# Shaping a nanobody to a thioredoxin surface

A tryptophan stands out at this site on H-type thioredoxin from Morella rubra, in company with a cysteine, a methionine and several acidic residues. The binder is a nanobody, with the recognition loops CDR1, CDR2 and CDR3. Nothing here is measured: every structure and outcome is a computed prediction.

Target: MGVIVVSTEKAWKEQLQRAKSAKTPTLVEFFCHSWGSASSDAVPVVAELASKYADATFLKVNLDVDVLMAVAEEWAVTATPSFFFLKEGNIVAKVAGSEATKLREAADKHLLVPGISRRYNVIRSHN

Starting nanobody: QVQLVESGGGSVQAGGSLRLSCAASGYTDSISSMGWFRQAPGKEREGVAALFVKGPPTYYADSVKGRFTVSLDNAKNTVYLQMNSLKPEDTALYYCAAKLKSEDKDNPDSGELYWGQGTQVTVSA

In silico complex, binder last:
Amino acid sequence: MGVIVVSTEKAWKEQLQRAKSAKTPTLVEFFCHSWGSASSDAVPVVAELASKYADATFLKVNLDVDVLMAVAEEWAVTATPSFFFLKEGNIVAKVAGSEATKLREAADKHLLVPGISRRYNVIRSHN
Amino acid sequence: QVQLVESGGGSVQAGGSLRLSCAASGYTDSISSMGWFRQAPGKEREGVAALFVKGPPTYYADSVKGRFTVSLDNAKNTVYLQMNSLKPEDTALYYCAAKLKSEDKDNPDSGELYWGQGTQVTVSA
């Protein structure tokens, strides 16, 4: 599943509810298109992670959209880009800024989909 | 239309500080965010710092975090860039910019971006 750019409040609520109901691990990025977040060092890292963790949900929330600023306030977002890792609707980790190493480490810890497929892949590779 | 008037540039030795100001006039109620870009000779223009009129979030380029602070005086429609611990690599032409709110509900982030003329910052070793 690719990265979903959220540009409306309706899309935000729907995407968040879908990920919560499906219990998929979720990365939410708050960014600003106009000021440099779109060209930050994190952009290729997020694309890499979305490919690696295809069963996870990746959302980008564009704070140039006024109504979405209320979400940023609710989540106490103080910087862009900021990355929030969710499990079943709960924030379990935050990475502020575009530090690629920290983002990869958090993703490797929090975007593993619970279940058999990754564990089976490790077991099968033992042979 | 929005006009942006920058001030505060100049020359300083490494380790010093400067404060840039940018006063906005015209259509200021339509401004959704304000901030600073810079362009050094031979390099592409890059975003430095920005803030949103309604929000608490700020943007800082990784190279300036902890050294630069963007702030807004709403009563004066003036954005500031406090630049501390300046380095020679901060030498650039610094541009103020303002983004207007979009009236296009199908493309809500399509608002116009307005630019100042730029102010030179030179940091000597």

Numbering runs sequentially along each chain, not by an antibody scheme. Swapped residues belong to the binder, and the residues they touch belong to the target. Each mutant is built on the best design so far and compared with it.

## 1. Binder positions 56, 59 and 97

Proline 56 to asparagine and tyrosine 59 to leucine (CDR2) accompany alanine 97 to leucine (CDR3). Pro56 grazes Val77 and Thr78, Tyr59 covers Cys32, Trp35, Gly36 and Ser37, and Ala97 touches Trp35. Would this mutant bind more weakly or more strongly?

More weakly, by prediction, so the starting design stays. The binder shifts, and Leu59 leaves Trp35 for Leu63, Met69, Thr78 and Thr80. Leu97 still meets Trp35, while Asn56 has no lasting contact. Losing the tyrosine's broad ring may hurt, though no swap is tested alone.

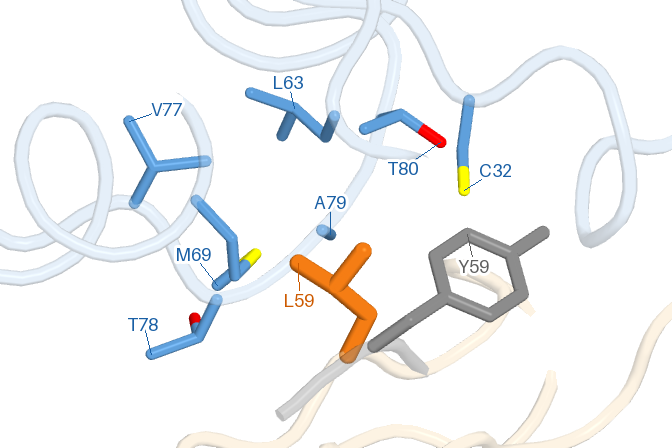
Tyrosine 59 to leucine near target Cys32, Leu63, Met69 and Thr80, with the old binder overlaid on the new pose, the old side chain gray, the new orange and the target blue. The close-ups each come from a single predicted structure, whose polar contacts are dashed; the text goes by what most predictions agree on, which may be fewer bonds.

## 2. Binder position 113

The swap is leucine 113 to phenylalanine, where CDR3 rests against Trp35. Does it improve recognition?

No, predicted recognition is about the same, and the swap is dropped. Phe113 reaches Ser34 as well as Trp35, but binder Lys99 leaves Asp64, perhaps offsetting the gain.

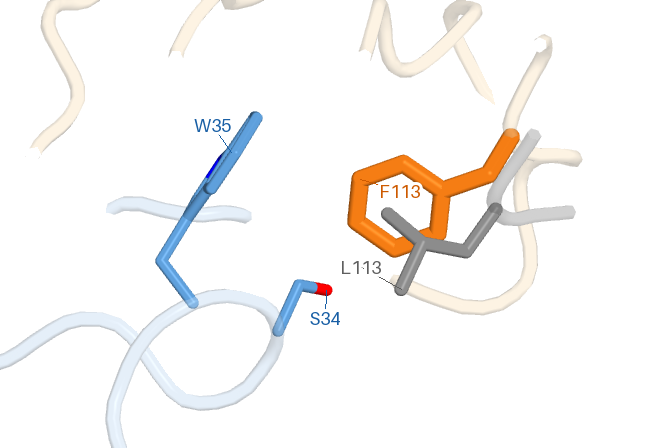
Leucine 113 to phenylalanine beside target Ser34 and Trp35.

## 3. Binder positions 30, 32 and 57

Serine 30 to arginine and serine 32 to arginine (CDR1) join proline 57 to isoleucine (CDR2). Ser30 has no regular partner, Ser32 brushes Asp66, and Pro57 lies against Leu63, Met69 and Val77. Should this mutant count as a gain in binding?

Yes, it is predicted to gain, and all three swaps carry forward. Arg32 forms a salt bridge with Asp66 and hydrogen bonds to the backbone of Leu63 and Asp64. Ile57 extends the proline's contacts to Thr78 and Ala79, while Arg30 finds no partner. Charge pairing and fuller nonpolar packing could both contribute.

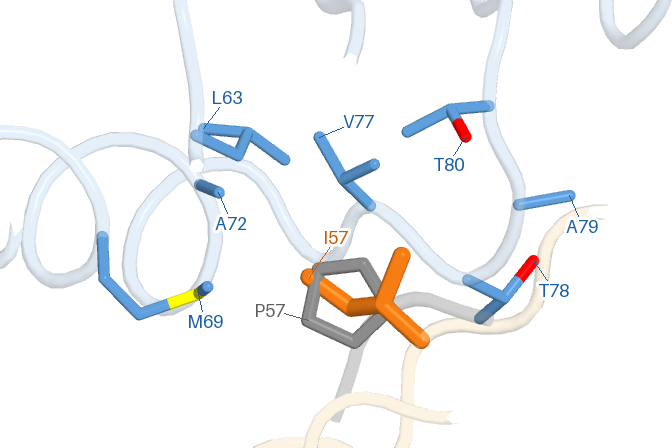
Proline 57 to isoleucine among target Leu63, Met69, Val77, Thr78 and Ala79.

## 4. Binder position 55

Glycine 55 to asparagine adds a side chain at a CDR2 position with no consistent contact. Is that bad news for binding?

No, good news: predicted binding rises, and this becomes the best design so far. Asn55 leans on Met69 and hydrogen bonds to Glu73. Its amide probably supplies a useful link that glycine cannot, even though binder Phe52 loses touch with Trp35.

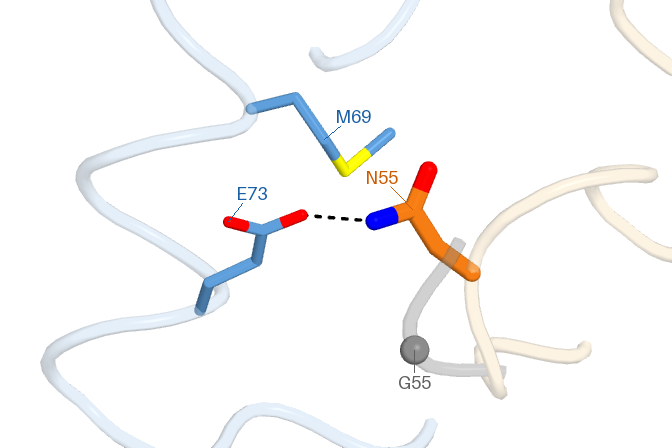
Glycine 55 to asparagine beside target Met69 and Glu73.

## 5. Binder position 32

Arginine 32 to serine restores the original residue where arginine engages Leu63, Asp64 and Asp66. Would binding be weaker or stronger?

Weaker, most likely, in the model, so Arg32 stays. Serine only skims Asp66, and binder Asn55 loses its bond to Glu73. This isolated swap suggests that the acidic patch rewards arginine's reach and positive charge.

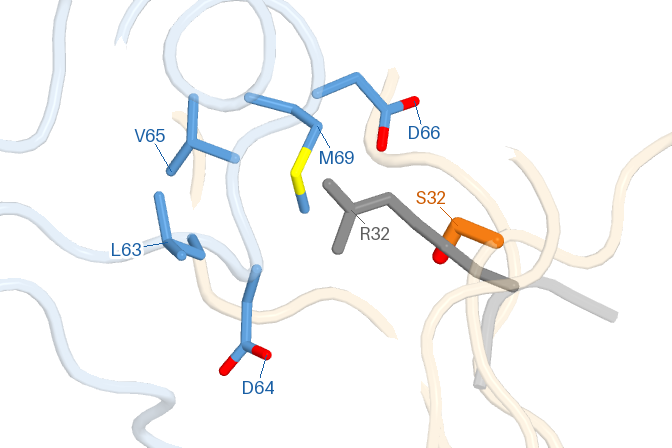
Arginine 32 to serine near target Leu63, Asp64 and Asp66.

## 6. Binder positions 35, 56 and 57

This mutant combines glycine 35 to phenylalanine (CDR1), proline 56 to isoleucine and isoleucine 57 to lysine. Gly35 grazes Trp35, Pro56 skims Val77 and Thr78, and Ile57 covers Leu63, Met69 and Val77 through Ala79. Does recognition improve?

No, predicted recognition worsens sharply, and the mutant is discarded. The pose shifts: Phe35 meets Cys32, Ser34 and Trp35, while binder Ser33 loses Trp35. Lys57 only bonds to the Val77 backbone, and Ile56 has no stable contact. Crowding near the tryptophan and charge on a nonpolar patch are plausible causes.

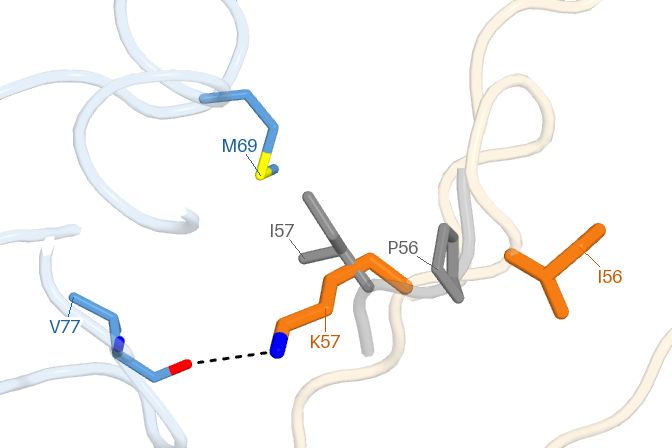
Isoleucine 57 to lysine and proline 56 to isoleucine near target Met69 and Val77, with the old binder overlaid on the new pose.

## 7. Binder positions 32, 33 and 113

The swaps are arginine 32 to leucine, serine 33 to leucine and leucine 113 to asparagine. Arg32 pairs with Asp66, Ser33 hydrogen bonds to Trp35, and Leu113 touches that same ring. Should a gain in binding be expected?

No, the prediction is a loss, and none is kept. Leu32 touches Asp64 but cannot form a salt bridge. Leu33 contacts Cys32 and Trp35 without a hydrogen bond, although Asn113 makes one to Trp35. Given mutant 5, removing the arginine probably explains some of the loss.

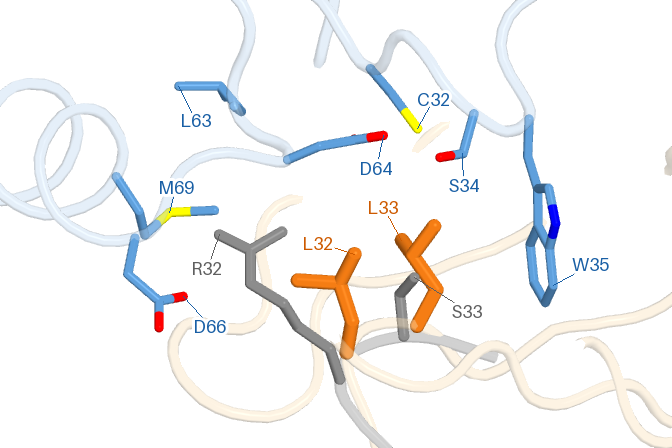
Arginine 32 to leucine and serine 33 to leucine near target Cys32, Trp35, Asp64 and Asp66.

## 8. Binder positions 34, 35 and 50

Methionine 34 to isoleucine and glycine 35 to tyrosine (CDR1) come with alanine 50 to methionine (CDR2). Met34 and Gly35 brush Trp35, and Ala50 sits against it. Is this bad news for binding?

Yes, predicted binding suffers badly, so the swaps are dropped. Tyr35 bonds to Ser34, both it and Met50 press on Trp35, and Ile34 has no steady contact. As in mutant 6, binder Ser33 loses Trp35, suggesting that added bulk disturbs the tryptophan's seat.

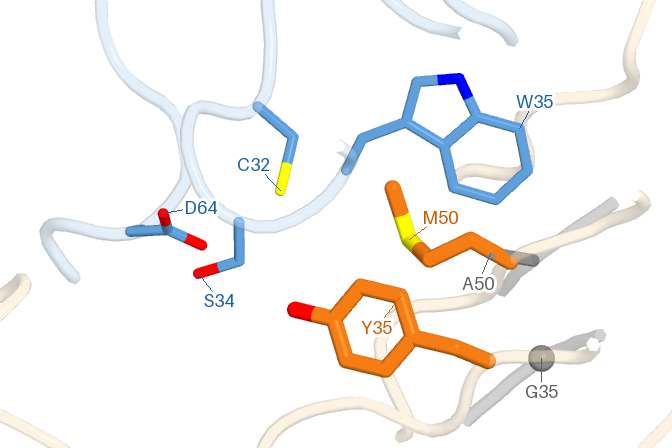
Glycine 35 to tyrosine and alanine 50 to methionine around target Cys32, Ser34 and Trp35.

## 9. Binder positions 32, 99 and 111

Arginine 32 to glycine joins two CDR3 swaps, lysine 99 to leucine and glycine 111 to serine. Arg32 holds the acidic patch, Lys99 bonds to Ser34 and touches Asp64, and Gly111 has no regular partner. Would this mutant bind more weakly or more strongly?

More weakly, the model suggests, and it is set aside. Gly32 loses the arginine's contacts, Leu99 keeps its neighbors without the hydrogen bond, and Ser111 just reaches Asp64. Removing positive charges beside the aspartates is a likely cost.

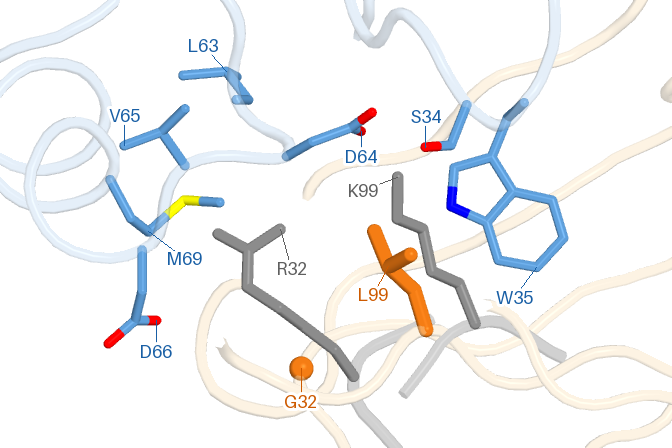
Arginine 32 to glycine and lysine 99 to leucine near target Ser34, Asp64 and Asp66.

## 10. Binder positions 55, 57 and 59

CDR2 takes asparagine 55 to tyrosine, isoleucine 57 to asparagine and tyrosine 59 to phenylalanine. Asn55 bonds to Glu73, Ile57 covers the nonpolar patch, and Tyr59 touches Cys32, Trp35 and Gly36. Does recognition improve?

No, computed recognition is far worse, and nothing carries forward. Tyr55 lies on Met69 and Glu73 without a hydrogen bond, Asn57 retains only Met69 and a bond to the Val77 backbone, and Phe59 moves to Thr80. Binder Thr58 also loses its backbone pairing with Thr78, so the loop as a whole seems less well seated.

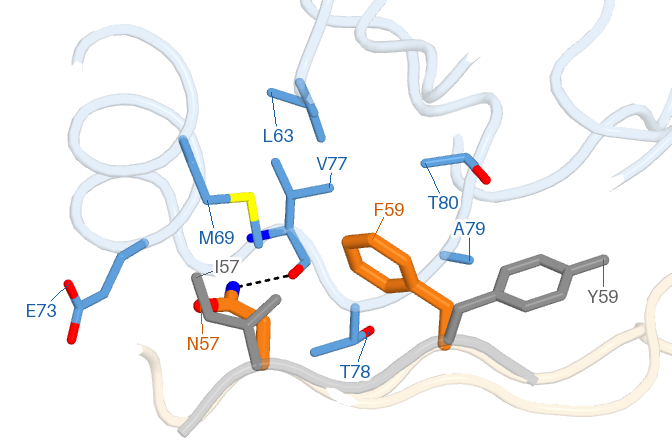
Tyrosine 59 to phenylalanine and isoleucine 57 to asparagine near target Met69, Val77 and Thr80, with the old binder overlaid on the new pose.

## 11. Binder position 55

Asparagine 55 to arginine replaces the amide that touches Met69 and bonds to Glu73. Should this count as a gain in binding?

No, it is predicted to lose binding, so Asn55 stays. Arg55 does form a salt bridge with Glu73, but binder Ile57 loses Val77 and binder Tyr59 loses Cys32. The longer side chain may gain its charge pair at the expense of nearby packing.

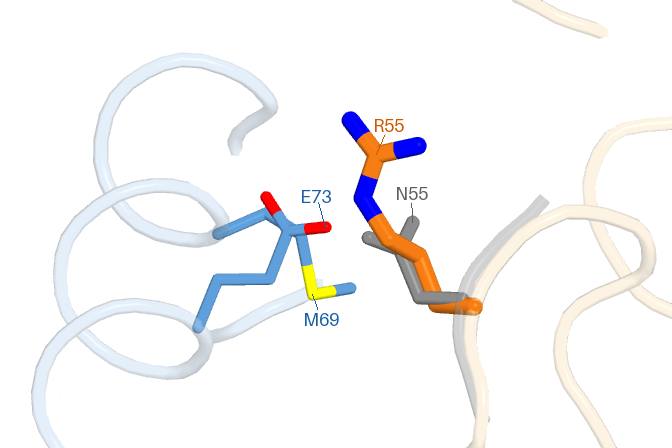
Asparagine 55 to arginine beside target Met69 and Glu73.

## 12. Binder positions 35 and 109

Glycine 35 to leucine is paired with aspartate 109 to valine (CDR3). Gly35 grazes Trp35, and Asp109 hydrogen bonds to Asn62. Is this bad news for binding?

No, the predicted effect is about neutral, and the best design so far stands. Leu35 settles against Trp35 and Val109 against Asp64, while binder Phe37 loses Trp35. Gains and losses may cancel, and position 35 evidently tolerates some bulk in this pairing.

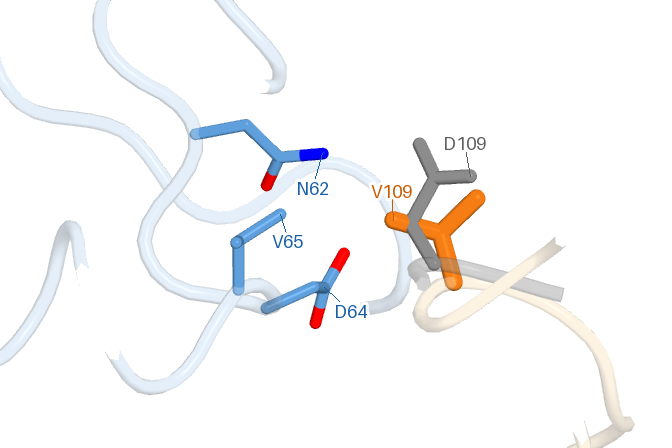
Aspartate 109 to valine near target Asn62, Asp64 and Val65.

## 13. Binder positions 34, 52 and 57

The swaps are methionine 34 to aspartate, phenylalanine 52 to lysine (CDR2) and isoleucine 57 to serine. Met34 skims Trp35, Phe52 touches Cys32, and both Phe52 and Ile57 cover Leu63 and Met69. Would binding be weaker or stronger?

Much weaker, by prediction, and the mutant is discarded. The binder adopts a different pose, where Asp34 brushes Trp35 and neither Lys52 nor Ser57 holds a contact. Making both nonpolar side chains polar probably removes an anchor.

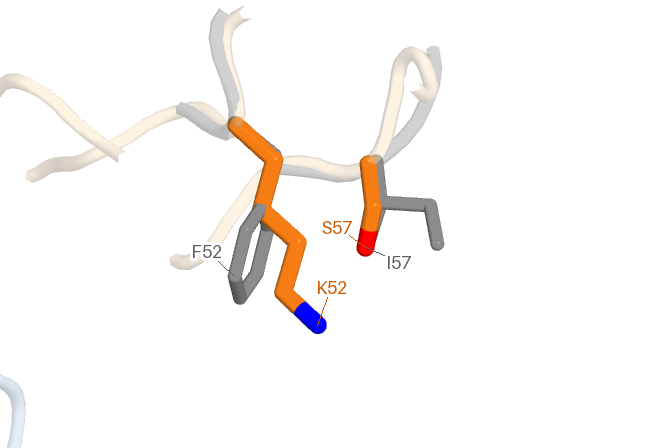
Isoleucine 57 to serine and phenylalanine 52 to lysine, with the old binder overlaid on the new pose and no target residues drawn.

## 14. Binder position 33

Serine 33 to aspartate alters a residue that touches and hydrogen bonds to Trp35. Does it improve recognition?

No, modelled recognition worsens, so Ser33 stays. Asp33 preserves both interactions but brings negative charge close to Asp64. Repulsion may explain the decline, along with packing lost by binder Arg32, Phe52 and Tyr59.

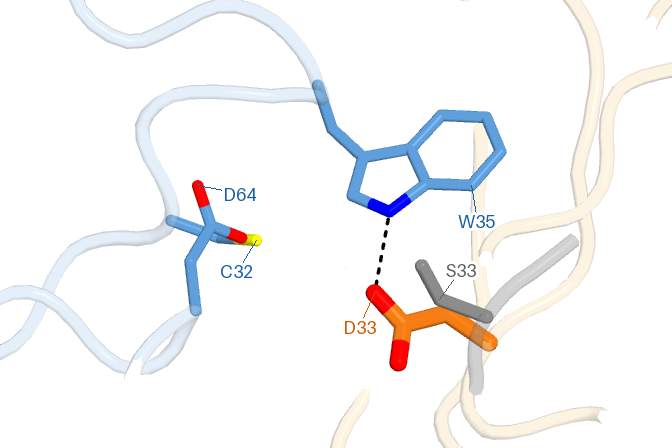
Serine 33 to aspartate near target Cys32, Trp35 and Asp64.

## 15. Binder position 57

Isoleucine 57 to threonine changes the residue spanning Leu63, Met69 and Val77 through Ala79. Should a gain in binding be expected?

No, predicted binding falls, and Ile57 is retained. Thr57 keeps Met69 and bonds to the Val77 backbone but gives up the remaining packing. Lysine and asparagine make that bond too, and it apparently cannot replace nonpolar coverage.

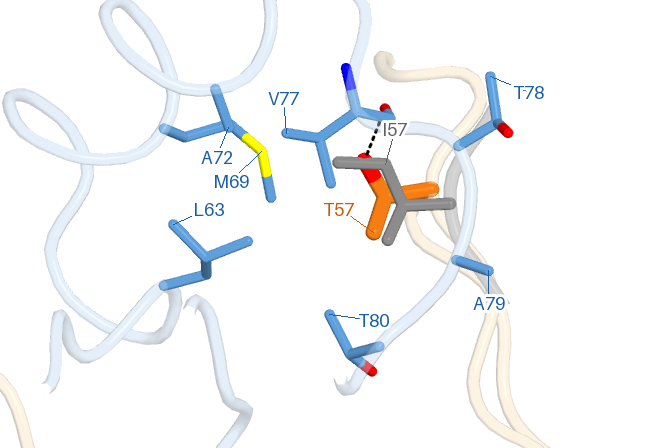
Isoleucine 57 to threonine among target Leu63, Met69, Val77, Thr78 and Ala79.

## 16. Binder positions 56 and 113

Proline 56 to threonine comes with leucine 113 to phenylalanine. Pro56 grazes Val77 and Thr78, and Leu113 rests on Trp35. Is this bad news for binding?

No, predicted binding rises, and both swaps carry forward. Thr56 merely brushes Thr78, while Phe113 covers Ser34 and Trp35. Binder Lys54 gains a salt bridge with Glu73, though binder Asn55 and Ile57 leave Met69. Phe113 alone is neutral on the starting design, so the benefit could come from Thr56, the pairing or the intervening swaps.

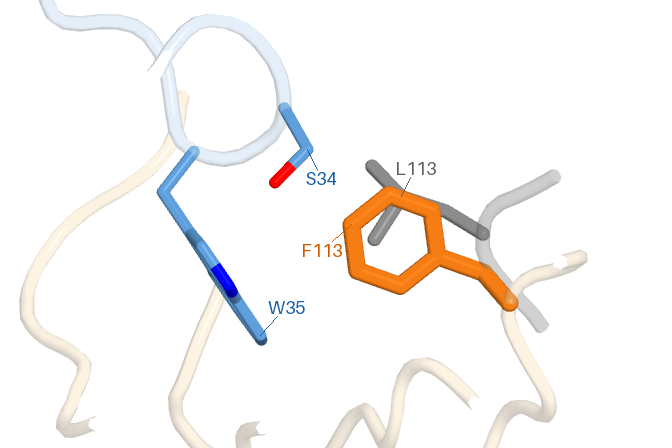
Leucine 113 to phenylalanine against target Ser34 and Trp35.

## 17. Binder positions 33, 50 and 97

Serine 33 to isoleucine, alanine 50 to valine and alanine 97 to phenylalanine all change residues touching Trp35, with Ser33 also hydrogen bonding to it. Would this mutant bind more weakly or more strongly?

Far more weakly, the prediction says, and it is dropped. Val50 keeps Trp35, but Ile33, Phe97 and binder Phe37 lose it. Enlarging these side chains together probably leaves the tryptophan too little room.

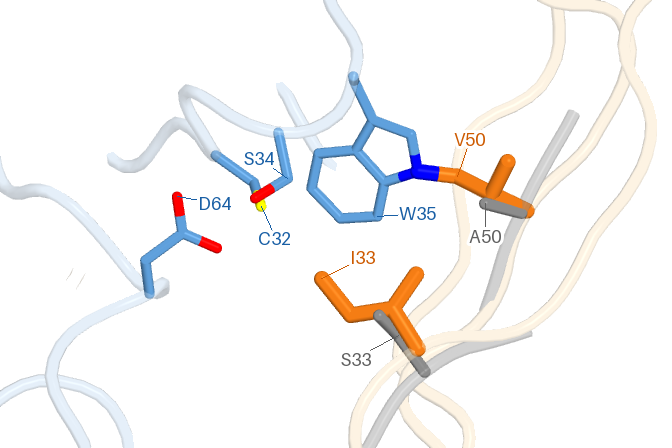
Serine 33 to isoleucine and alanine 50 to valine near target Cys32, Ser34, Trp35 and Asp64.

## What this target wants

The best design overall is mutant 16, predicted to bind far better than the start, with a confidently modelled interface. It carries Arg30, Arg32, Asn55, Thr56, Ile57 and Phe113.

Final nanobody: QVQLVESGGGSVQAGGSLRLSCAASGYTDRIRSMGWFRQAPGKEREGVAALFVKNTITYYADSVKGRFTVSLDNAKNTVYLQMNSLKPEDTALYYCAAKLKSEDKDNPDSGEFYWGQGTQVTVSA

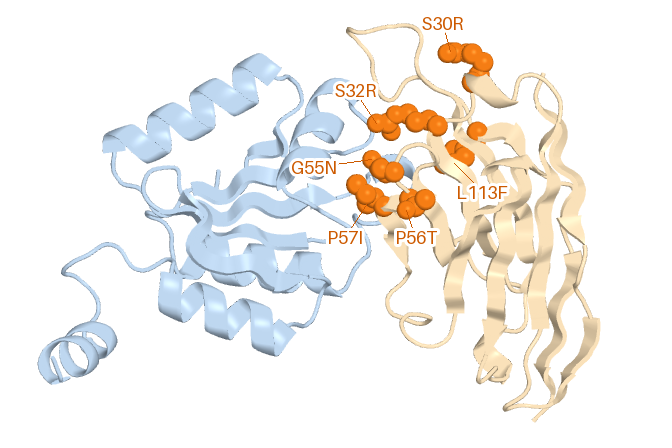
The final complex, with the target pale blue, the binder pale orange and side chains that differ from the start as orange spheres.

Around target Trp35, the predictions favor small residues at binder Ser33, Ala50 and Ala97, flanked by Phe37, Tyr59 and leucine or phenylalanine at 113. For the nonpolar patch of target Leu63, Met69 and Val77, they favor binder Phe52 and Ile57, with Thr58 pairing backbones with target Thr78 and Thr80.

The target's acidic residues call for specific partners: binder Arg32 for Asp64 and Asp66, and a compact Asn55, supported by Lys54, for Glu73.

The predictions argue against negative charge at binder position 33, polar side chains at 57 and arginine at 55. With less certainty, since these swaps come in groups, they also disfavor an aromatic ring at 35, replacing Phe52 or Tyr59, and enlarging several residues around the tryptophan at once.